Interviewer: The target is a DUF4188 domain-containing protein from a Candidatus Bathyarchaeota archaeon.

Target sequence: MKVVFDGYWIWLLSEEKPSYRITGKYLFFSEDMDRLIRIATNEIENHGFHRAKVNLHLLEGQTEHVLCLYYMDDSRKHELAERNRQEYGVKYRYWKSDEATLKGQYSKEFLNKLTEFERKHFTSRKNHHVRPKSRRIER

Starting nanobody, numbered sequentially along the chain: QVQLQESGGGLVQPGGSLRLSCAASGSISSISTSGWYRQAPGKQRELVAAIFVIGIIVYADSVKGRFTISRDNAKNTVYLQMNSLKPEDTAVYYCTARVSKAGPHYWGQGTQVTVSS

Here is the predicted structure of the unmutated complex.
Amino acid sequence: MKVVFDGYWIWLLSEEKPSYRITGKYLFFSEDMDRLIRIATNEIENHGFHRAKVNLHLLEGQTEHVLCLYYMDDSRKHELAERNRQEYGVKYRYWKSDEATLKGQYSKEFLNKLTEFERKHFTSRKNHHVRPKSRRIER
Amino acid sequence: QVQLQESGGGLVQPGGSLRLSCAASGSISSISTSGWYRQAPGKQRELVAAIFVIGIIVYADSVKGRFTISRDNAKNTVYLQMNSLKPEDTAVYYCTARVSKAGPHYWGQGTQVTVSS
């Protein structure tokens, strides 16, 4: 597993590329960032996930960090809900599609800052890239 | 209530080494996420390295392979070993740490590192 920092997100990436196309993410929230990092690590190492991110810094008015656990579809939402209840015990959201993200909501500036490694490992074996909306970059 | 105190900064020639220490004192249960930032004159503060309670470490690309972050939880101390120093590493280095799972990040006052030929 590799860990990369892009200036806002801590990315956790499996060494192996996913065999599937990423289309969205599961969300976990906690005031305890280390707990979210541990969840991401366990899901990547033991449960067939390949990419996750956690914000290092909280924006003004926020009290919780967010873990985005990326996957191909929402088919694992109940599995993750059960594992969260039994093992993690944090706030959990089912699924959020990244279709709007994949359709070009990220700025060119942000994409130029992502490493080539991160782009290749964020999506399937096609060279897709993630374009985050830059509300946290907005002043 | 909580203080972070940096030490180990100073003047060094290019290619030299320094070891920074950051000791946490006061009302502490444990150090969790901790790290080092630096700020050169006229520049924004930037992350140098961070270490998490489970041992995951992040480095800035500019310091990978030259700098090593470590932590001694028994002493509530975070270290930054800086090797192969370059003039571009000249900055004030700030320690940051969370001393509880849900608390704020604390910051030290900074220690000057100057790399000059």
């Amino acid at each position: 597993m590799k860990v990369v920092f892009d200036g806002y997100w801590i990315w956790l990436l499996s060494e192996e590329k996913p065999s599937y196309r990423i289309t969205g993410k599961y969300l976990f929230f906690s005031e305890d960032m280390d707990r979210l990092i541990r969840i991401a690590t366990n899901e990547i190492e033991n449960h067939g996930f390949h990419r996750a991110k956690v914000n290092l810094h909280l924006l003004e008015g926020q009290t919780e960090h967010v873990l985005c656990l990326y996957y191909m579809d929402d088919s694992r939402k109940h599995e993750l809900a059960e594992r969260n209840r039994q093992e993690y015990g944090v706030k959990y959201r089912y699924w959020k599609s990244d279709e709007a993200t994949l359709k070009g909501q990220y700025s060119k500036e942000f994409l130029n800052k992502l490493t080539e490694f991160e782009r290749k490992h964020f999506t399937s074996r096609k060279n897709h890239h993630v374009r985050p909306k830059s509300r946290r970059i907005e002043r | 209530q909580v203080q972070l105190q940096e030490s180990g900064g100073g003047l060094v020639q290019p290619g030299g080494s320094l070891r920074l220490s950051c000791a946490a004192s006061g009302s502490i249960s444990s150090i969790s996420t901790s790290g080092w930032y630096r700020q050169a004159p006229g520049k924004q503060r930037e992350l140098v390295a961070a270490i998490f309670v489970i041992g995951i470490i992040v480095y800035a690309d500019s310091v990978k392979g030259r700098f090593t972050i470590s932590r001694d939880n028994a002493k509530n101390t975070v270290y930054l070993q800086m090797n192969s120093l370059k003039p571009e590493d000249t900055a004030v280095y700030y320690c940051t740490a969370r001393v509880s799972k849900a608390g704020p990040h604390y910051w030290g006052q900074g220690t000057q590192v100057t790399v000059s030929s």

Designer: All structures and binding changes here are computed predictions, not measurements.

Interviewer: The first design puts V53Y and H105W into the binder. What happens?

Designer: V53, in CDR2, rests against target D34 and makes a backbone hydrogen bond to it, while H105, in CDR3, has no steady partner. The design comes out about level with the start, which remains the baseline. The pose shifts: W105 meets target M33, L56 and H57, hydrogen bonding to the last, but Y53 loses the backbone bond. The gains and losses may cancel.

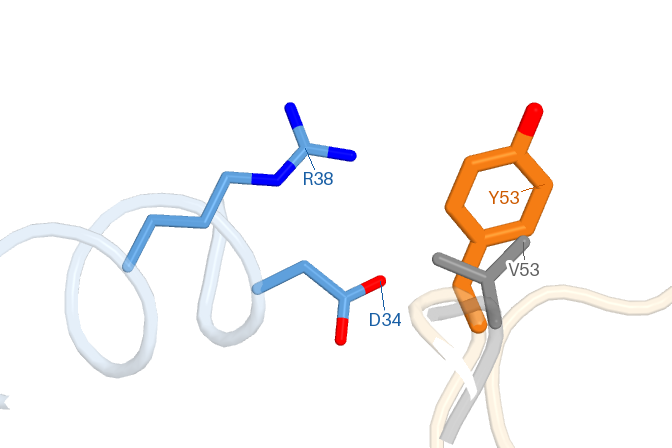
V53Y near target D34 and R38, with the old binder laid onto the new pose, the old side chain gray, the new one orange and target residues blue. The close-ups each come from a single predicted structure, whose polar contacts are dashed; the text counts only contacts that most of the models share.

Interviewer: What about I56Y with I57F?

Designer: In CDR2, I56 lies against target M1 and V3, and I57 only grazes V3. The calculation disfavors the pair. No reliable pose emerges, so I can only suggest that aromatic rings are too bulky here.

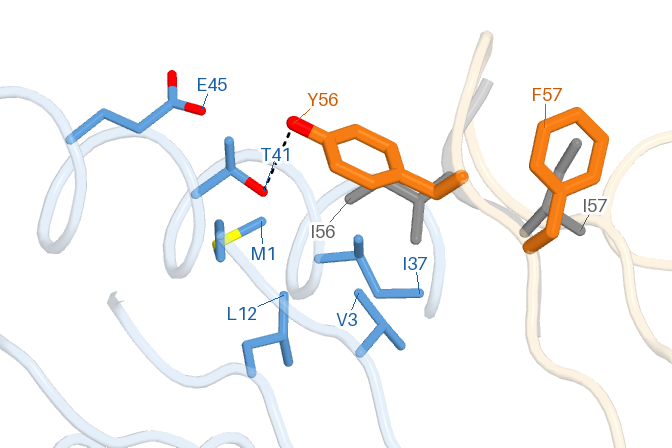
I56Y and I57F with target M1, V3, I37 and nearby residues.

Interviewer: And T33S with I56W?

Designer: T33, in CDR1, touches target M33 and hydrogen bonds to D34, while I56 covers target M1 and V3. This design underperforms in silico, and its placement is uncertain. A large ring at binder position 56 is again a suspect, though I cannot separate it from the serine.

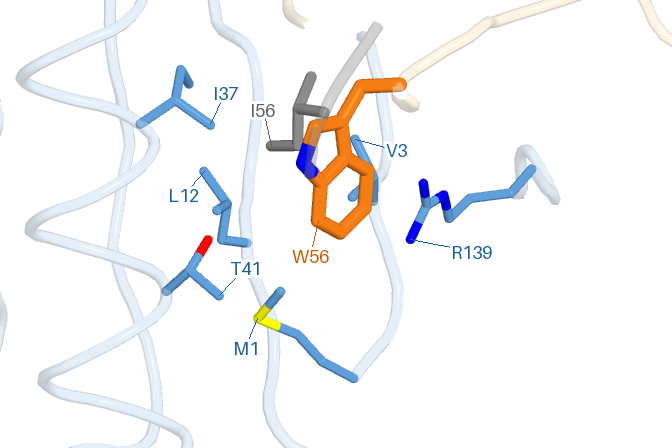
I56W among target residues including M1, V3 and I37.

Interviewer: How do V53H and A102R fare?

Designer: V53 contacts target D34, and A102, in CDR3, sits against target E31. The combination is disfavored by the calculation. Arginine beside glutamate might look attractive, but there is no dependable pose to show such a pairing or explain the decline.

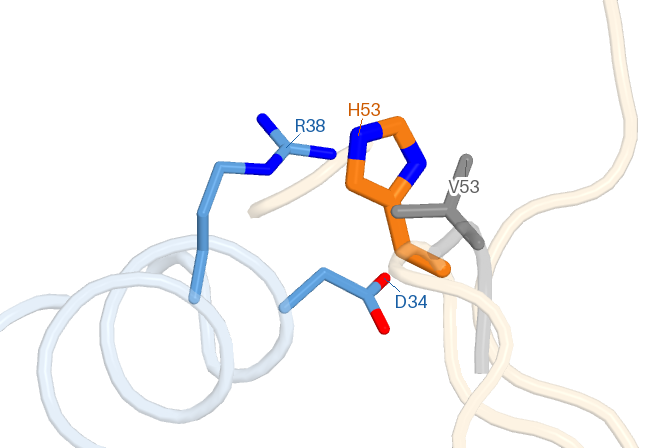
V53H laid onto the baseline pose, beside target D34 and R38.

Interviewer: What comes of F52W and I54D?

Designer: Both are in CDR2. F52 nestles among target I10, M33, I37 and L56, and I54 leans on target I37 and R38. The design underperforms by a wide margin in silico, with no settled pose. Tryptophan may overfill the hydrophobic patch, and aspartate may pay heavily for shedding water beside target I37, even with an arginine nearby.

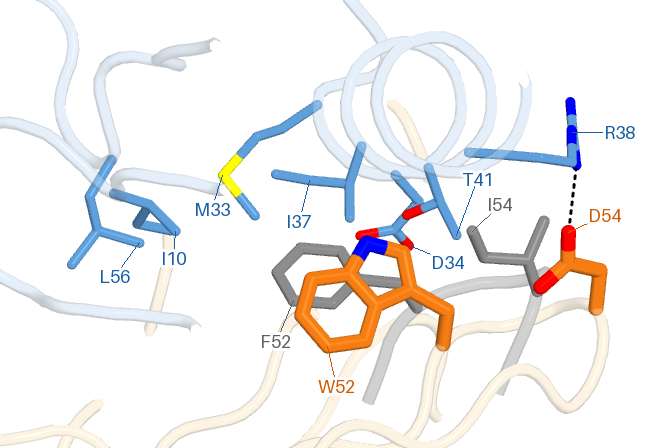
F52W and I54D with target residues including I10, M33, I37, R38 and L56.

Interviewer: Take S32N with V58E.

Designer: S32, in CDR1, just brushes target D34. V58, in CDR2, lies on the target's strand residues V3 and F5. The calculation disfavors this design and cannot place it with confidence. The likelier cause is glutamate, which brings a charge to a nonpolar surface.

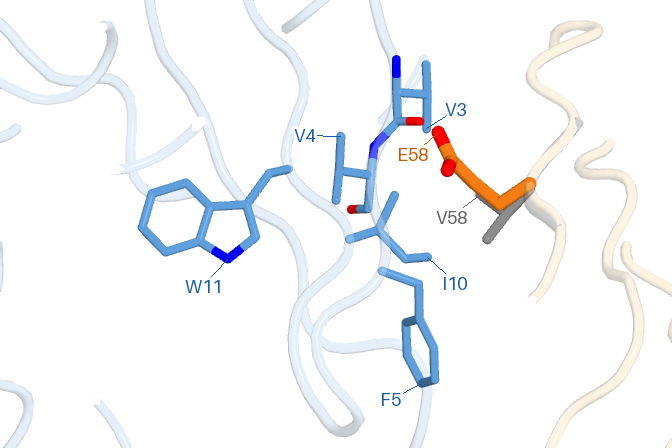
V58E laid onto the baseline pose, near target V3, F5 and I10.

Interviewer: What do T33Y and R98N do?

Designer: T33 contacts target M33 and D34. R98, in CDR3, hydrogen bonds to target H65 and the backbone of E31. The computed result is essentially unchanged, so the baseline stays. Y33 lies against target M33 and L56, N98 has no steady partner, and binder positions 33 and 53 lose their hydrogen bonds to target D34. New hydrophobic contact may offset the lost polar ones.

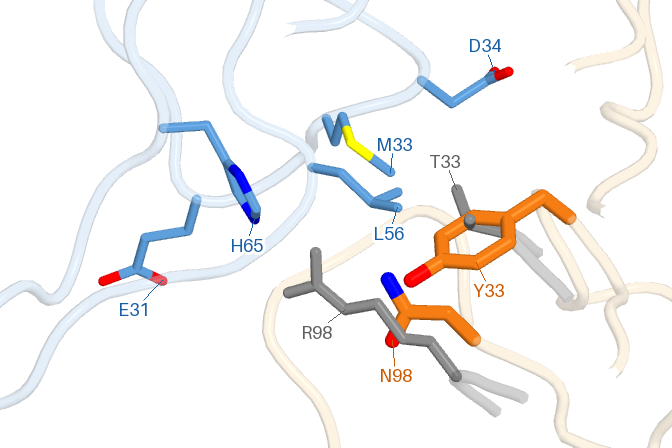
T33Y and R98N with target E31, M33, D34, L56 and H65.

Interviewer: And S32T together with F52D?

Designer: S32 is at the fringe of target D34, whereas F52 occupies the patch around target I10 and M33. This pair is strongly disfavored by the calculation. It has no trustworthy pose, but swapping a well-packed ring for a small charged group probably matters more than adding a methyl at the edge.

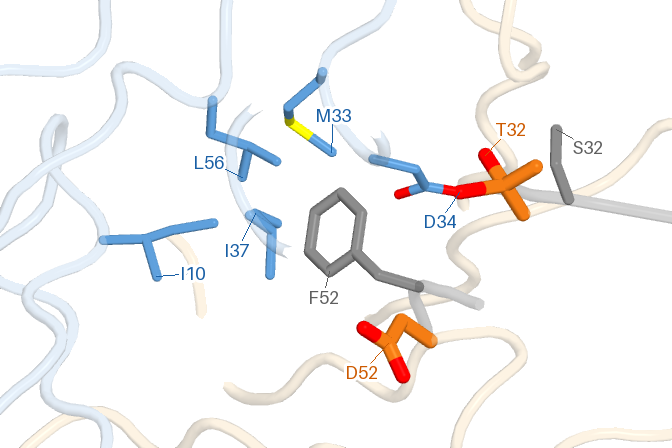
F52D and S32T with target I10, M33, D34, I37 and L56.

Interviewer: Suppose V53Y is paired with I56R.

Designer: The original residues touch target D34 and target M1 and V3, respectively. In silico the design underperforms, and its contacts cannot be read reliably. Since V53Y is tolerated alongside H105W, suspicion falls on arginine, a long, charged side chain facing nonpolar neighbors.

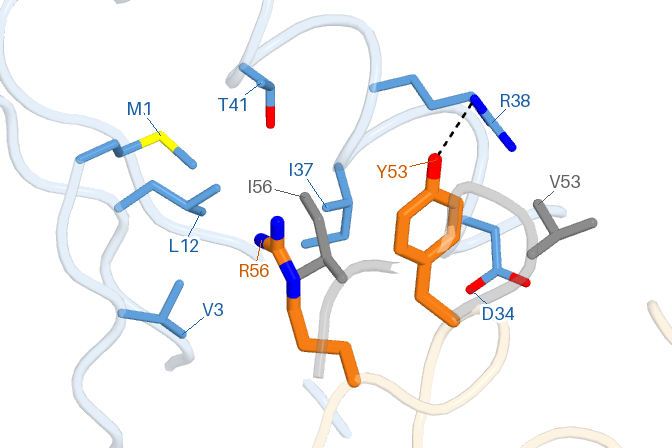
I56R and V53Y with target residues including M1, V3 and D34.

Interviewer: How about V53K and I56T at those same positions?

Designer: Again V53 starts on target D34, and I56 on target M1 and V3. The calculation finds little difference, and neither mutation is kept. K53 preserves both the packing and the backbone bond, while T56 holds target V3 but lets go of M1. Binder position 56 seems to accept a small branched residue more readily than a large one.

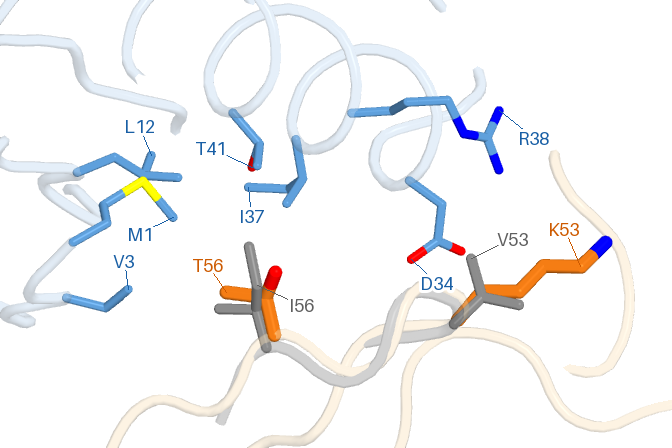
I56T and V53K near target M1, V3, D34 and R38.

Interviewer: What happens with F52Y and V53D?

Designer: F52 sits in the target's hydrophobic patch, with V53 next door on target D34. The design underperforms in silico and yields no convincing pose. Tyrosine's hydroxyl may lack a partner in the patch, and the new aspartate may repel target D34. Either could account for it.

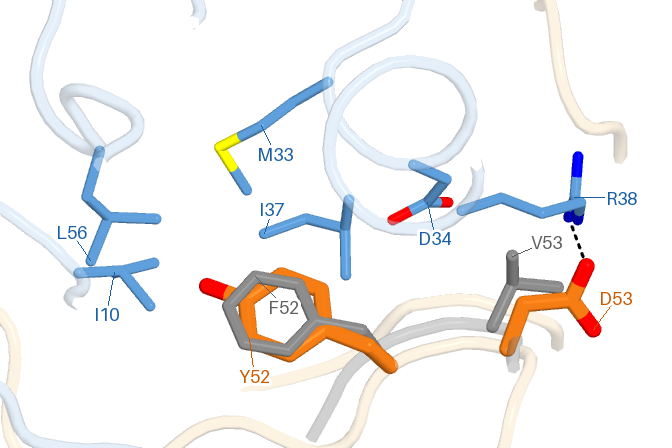
F52Y and V53D with target residues including I10, M33, D34 and I37.

Interviewer: And F52W with I54V?

Designer: F52 touches target I10, M33, I37 and L56, and I54 touches target I37 and R38. The calculation disfavors this pair, leaving the pose unresolved. The drop is smaller than with F52W and I54D, which suggests that binder position 54 prefers valine to aspartate, at least beside tryptophan. The larger ring may explain the remaining loss.

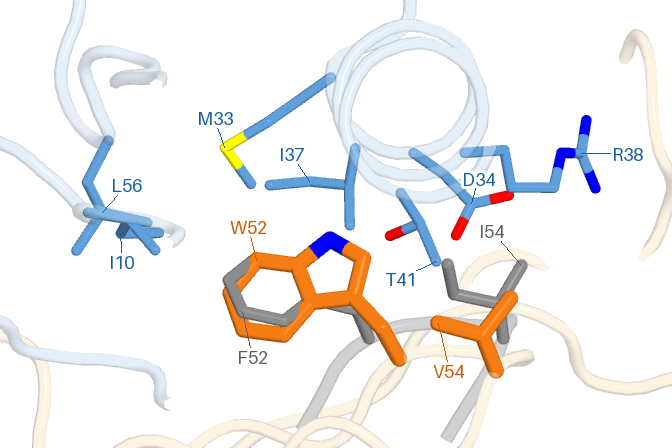
F52W and I54V near target I10, M33, I37, R38 and L56.

Interviewer: What do you see for I56V and V58I?

Designer: I56 rests on target M1 and V3, and V58 on target V3 and F5. This design outperforms the start in silico and becomes the baseline. V56 now touches target V3 and I37, while I58 reaches target F5, I10 and L56. Elsewhere, binder I54 gains target T41 and binder D61 forms a salt bridge with target K113, although V53 loses its backbone bond. Binder K101 gives up its contact with target D32 and its closeness to the like-charged R35. Moving a little bulk from position 56 to 58 probably fits the nonpolar surface better, but neither mutation can take the credit alone.

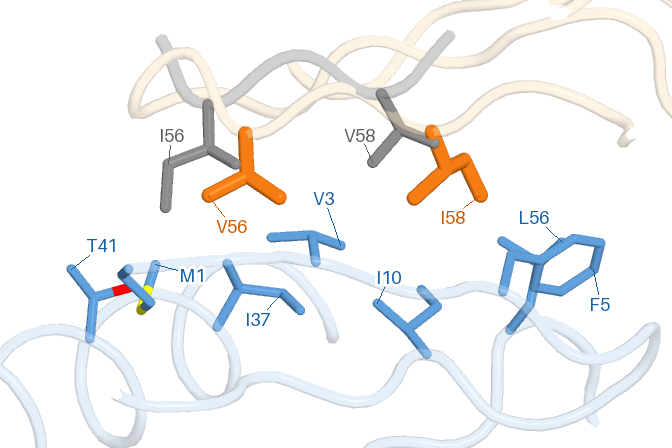
I56V and V58I with target residues including V3, F5, I10, I37 and L56.

Interviewer: From that baseline, what do I54T and R98G do?

Designer: Here I54 contacts target I37, R38 and T41, and R98 forms a salt bridge with target D32. The calculation gives roughly a tie, so the baseline holds. T54 keeps only target R38, and G98 makes no lasting contact. The contacts do not explain why these losses cost so little.

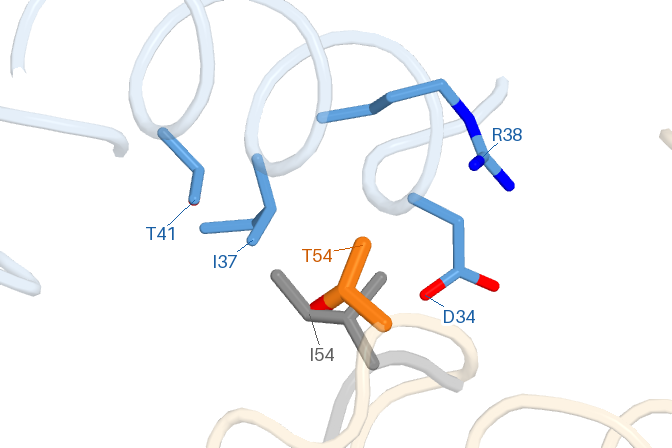
I54T beside target D34, I37, R38 and T41.

Interviewer: Consider F52Y with V53W.

Designer: In this baseline F52 presses on target I10 and M33, and V53 on target D34. The pair is heavily disfavored by the calculation, with no clear placement. Every design replacing F52 has fallen behind, which points to a snug, nonpolar site, though each also carries a second mutation and tryptophan may add its own crowding here.

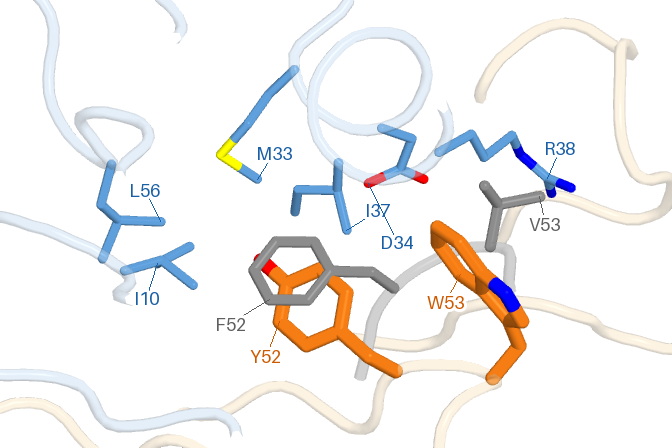
F52Y and V53W near target I10, M33, D34 and R38.

Interviewer: Where do T33A and R98Y lead?

Designer: T33 hydrogen bonds to target D34, and R98 pairs with target D32. The design underperforms the baseline in silico. A33 has no stable contact, Y98 settles against target M33, and binder I54 loses target T41. Because the design with R98G holds level, the missing hydroxyl at position 33 is a plausible cause. T33Y also loses that hydrogen bond, but offers packing that alanine cannot.

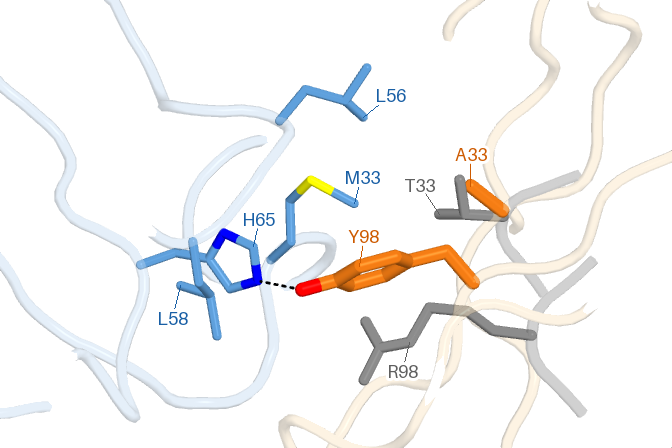
R98Y and T33A, with the old binder laid onto the new pose, near target M33, L56, L58 and H65.

Interviewer: What about S32K with T33S?

Designer: S32 skims target D34, and T33 hydrogen bonds to it. The calculation strongly favors this design, so both mutations join I56V and V58I in the baseline. S33 keeps the hydrogen bond, K32 still only skims the aspartate, and binder V53 regains its backbone bond to it. Lysine may complement the target's acidic stretch, and the smaller serine may let the loops settle, but these modest contact changes do not fully explain so large a gain. T33S also appears in the disfavored design with I56W, so its company evidently matters.

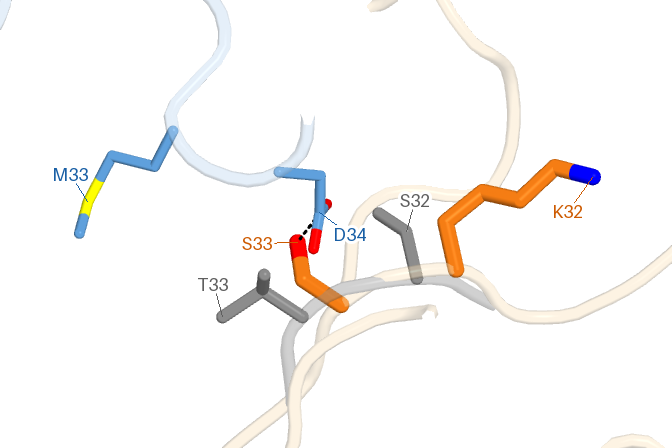
T33S and S32K beside target M33 and D34.

Interviewer: How do G55D and S100E fare?

Designer: Neither G55, in CDR2, nor S100, in CDR3, has a steady contact with the target. The design is disfavored by the calculation and is not kept. The new residues also stay unengaged, and binder V53 gains contact with target R38, so the contacts offer no clear cause. Losing glycine may strain the loop, or added negative charge may suit the target's acidic stretch poorly.

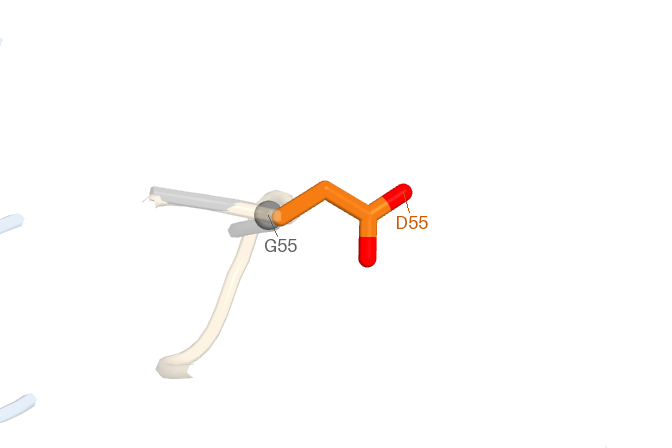
G55D, with the old binder laid onto the new pose and no target residue close enough to draw.

Interviewer: Which design is best overall?

Designer: The one carrying S32K, T33S, I56V and V58I. It far outperforms the start in silico, and its predicted interface is moderately confident.

Final sequence: QVQLQESGGGLVQPGGSLRLSCAASGSISSIKSSGWYRQAPGKQRELVAAIFVIGVIIYADSVKGRFTISRDNAKNTVYLQMNSLKPEDTAVYYCTARVSKAGPHYWGQGTQVTVSS

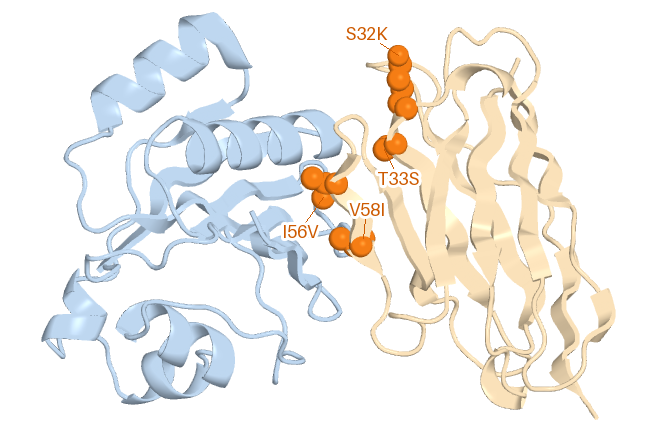
The whole final complex, with the target pale blue, the binder pale orange and side chains that differ from the start as orange spheres.

Interviewer: So what does this target want from a binder?

Designer: The predictions favor a closely fitted hydrophobic CDR2. That means phenylalanine at binder position 52 against target I10, M33 and I37, a compact branched residue at 56 against target V3 and I37, and isoleucine at 58 against target F5, I10 and L56. Binder I54 covers target I37, R38 and T41, though threonine is tolerated there in one pairing. From the framework, L47 meets target F5 and L56, and Y37 hydrogen bonds to target H57, but neither is tested by mutation.

At the polar edge, the favored arrangement holds target D34 through a small hydroxyl residue at binder position 33 and a backbone bond from 53, with lysine nearby at 32. Binder R98 forms salt bridges with target D32 and D34, yet appears replaceable in earlier baselines.

The calculation disfavors designs that replace F52, put aromatic residues or arginine at 56, or add acidic residues to CDR2. Since the mutations all come in pairs, these preferences are inferred from patterns across designs.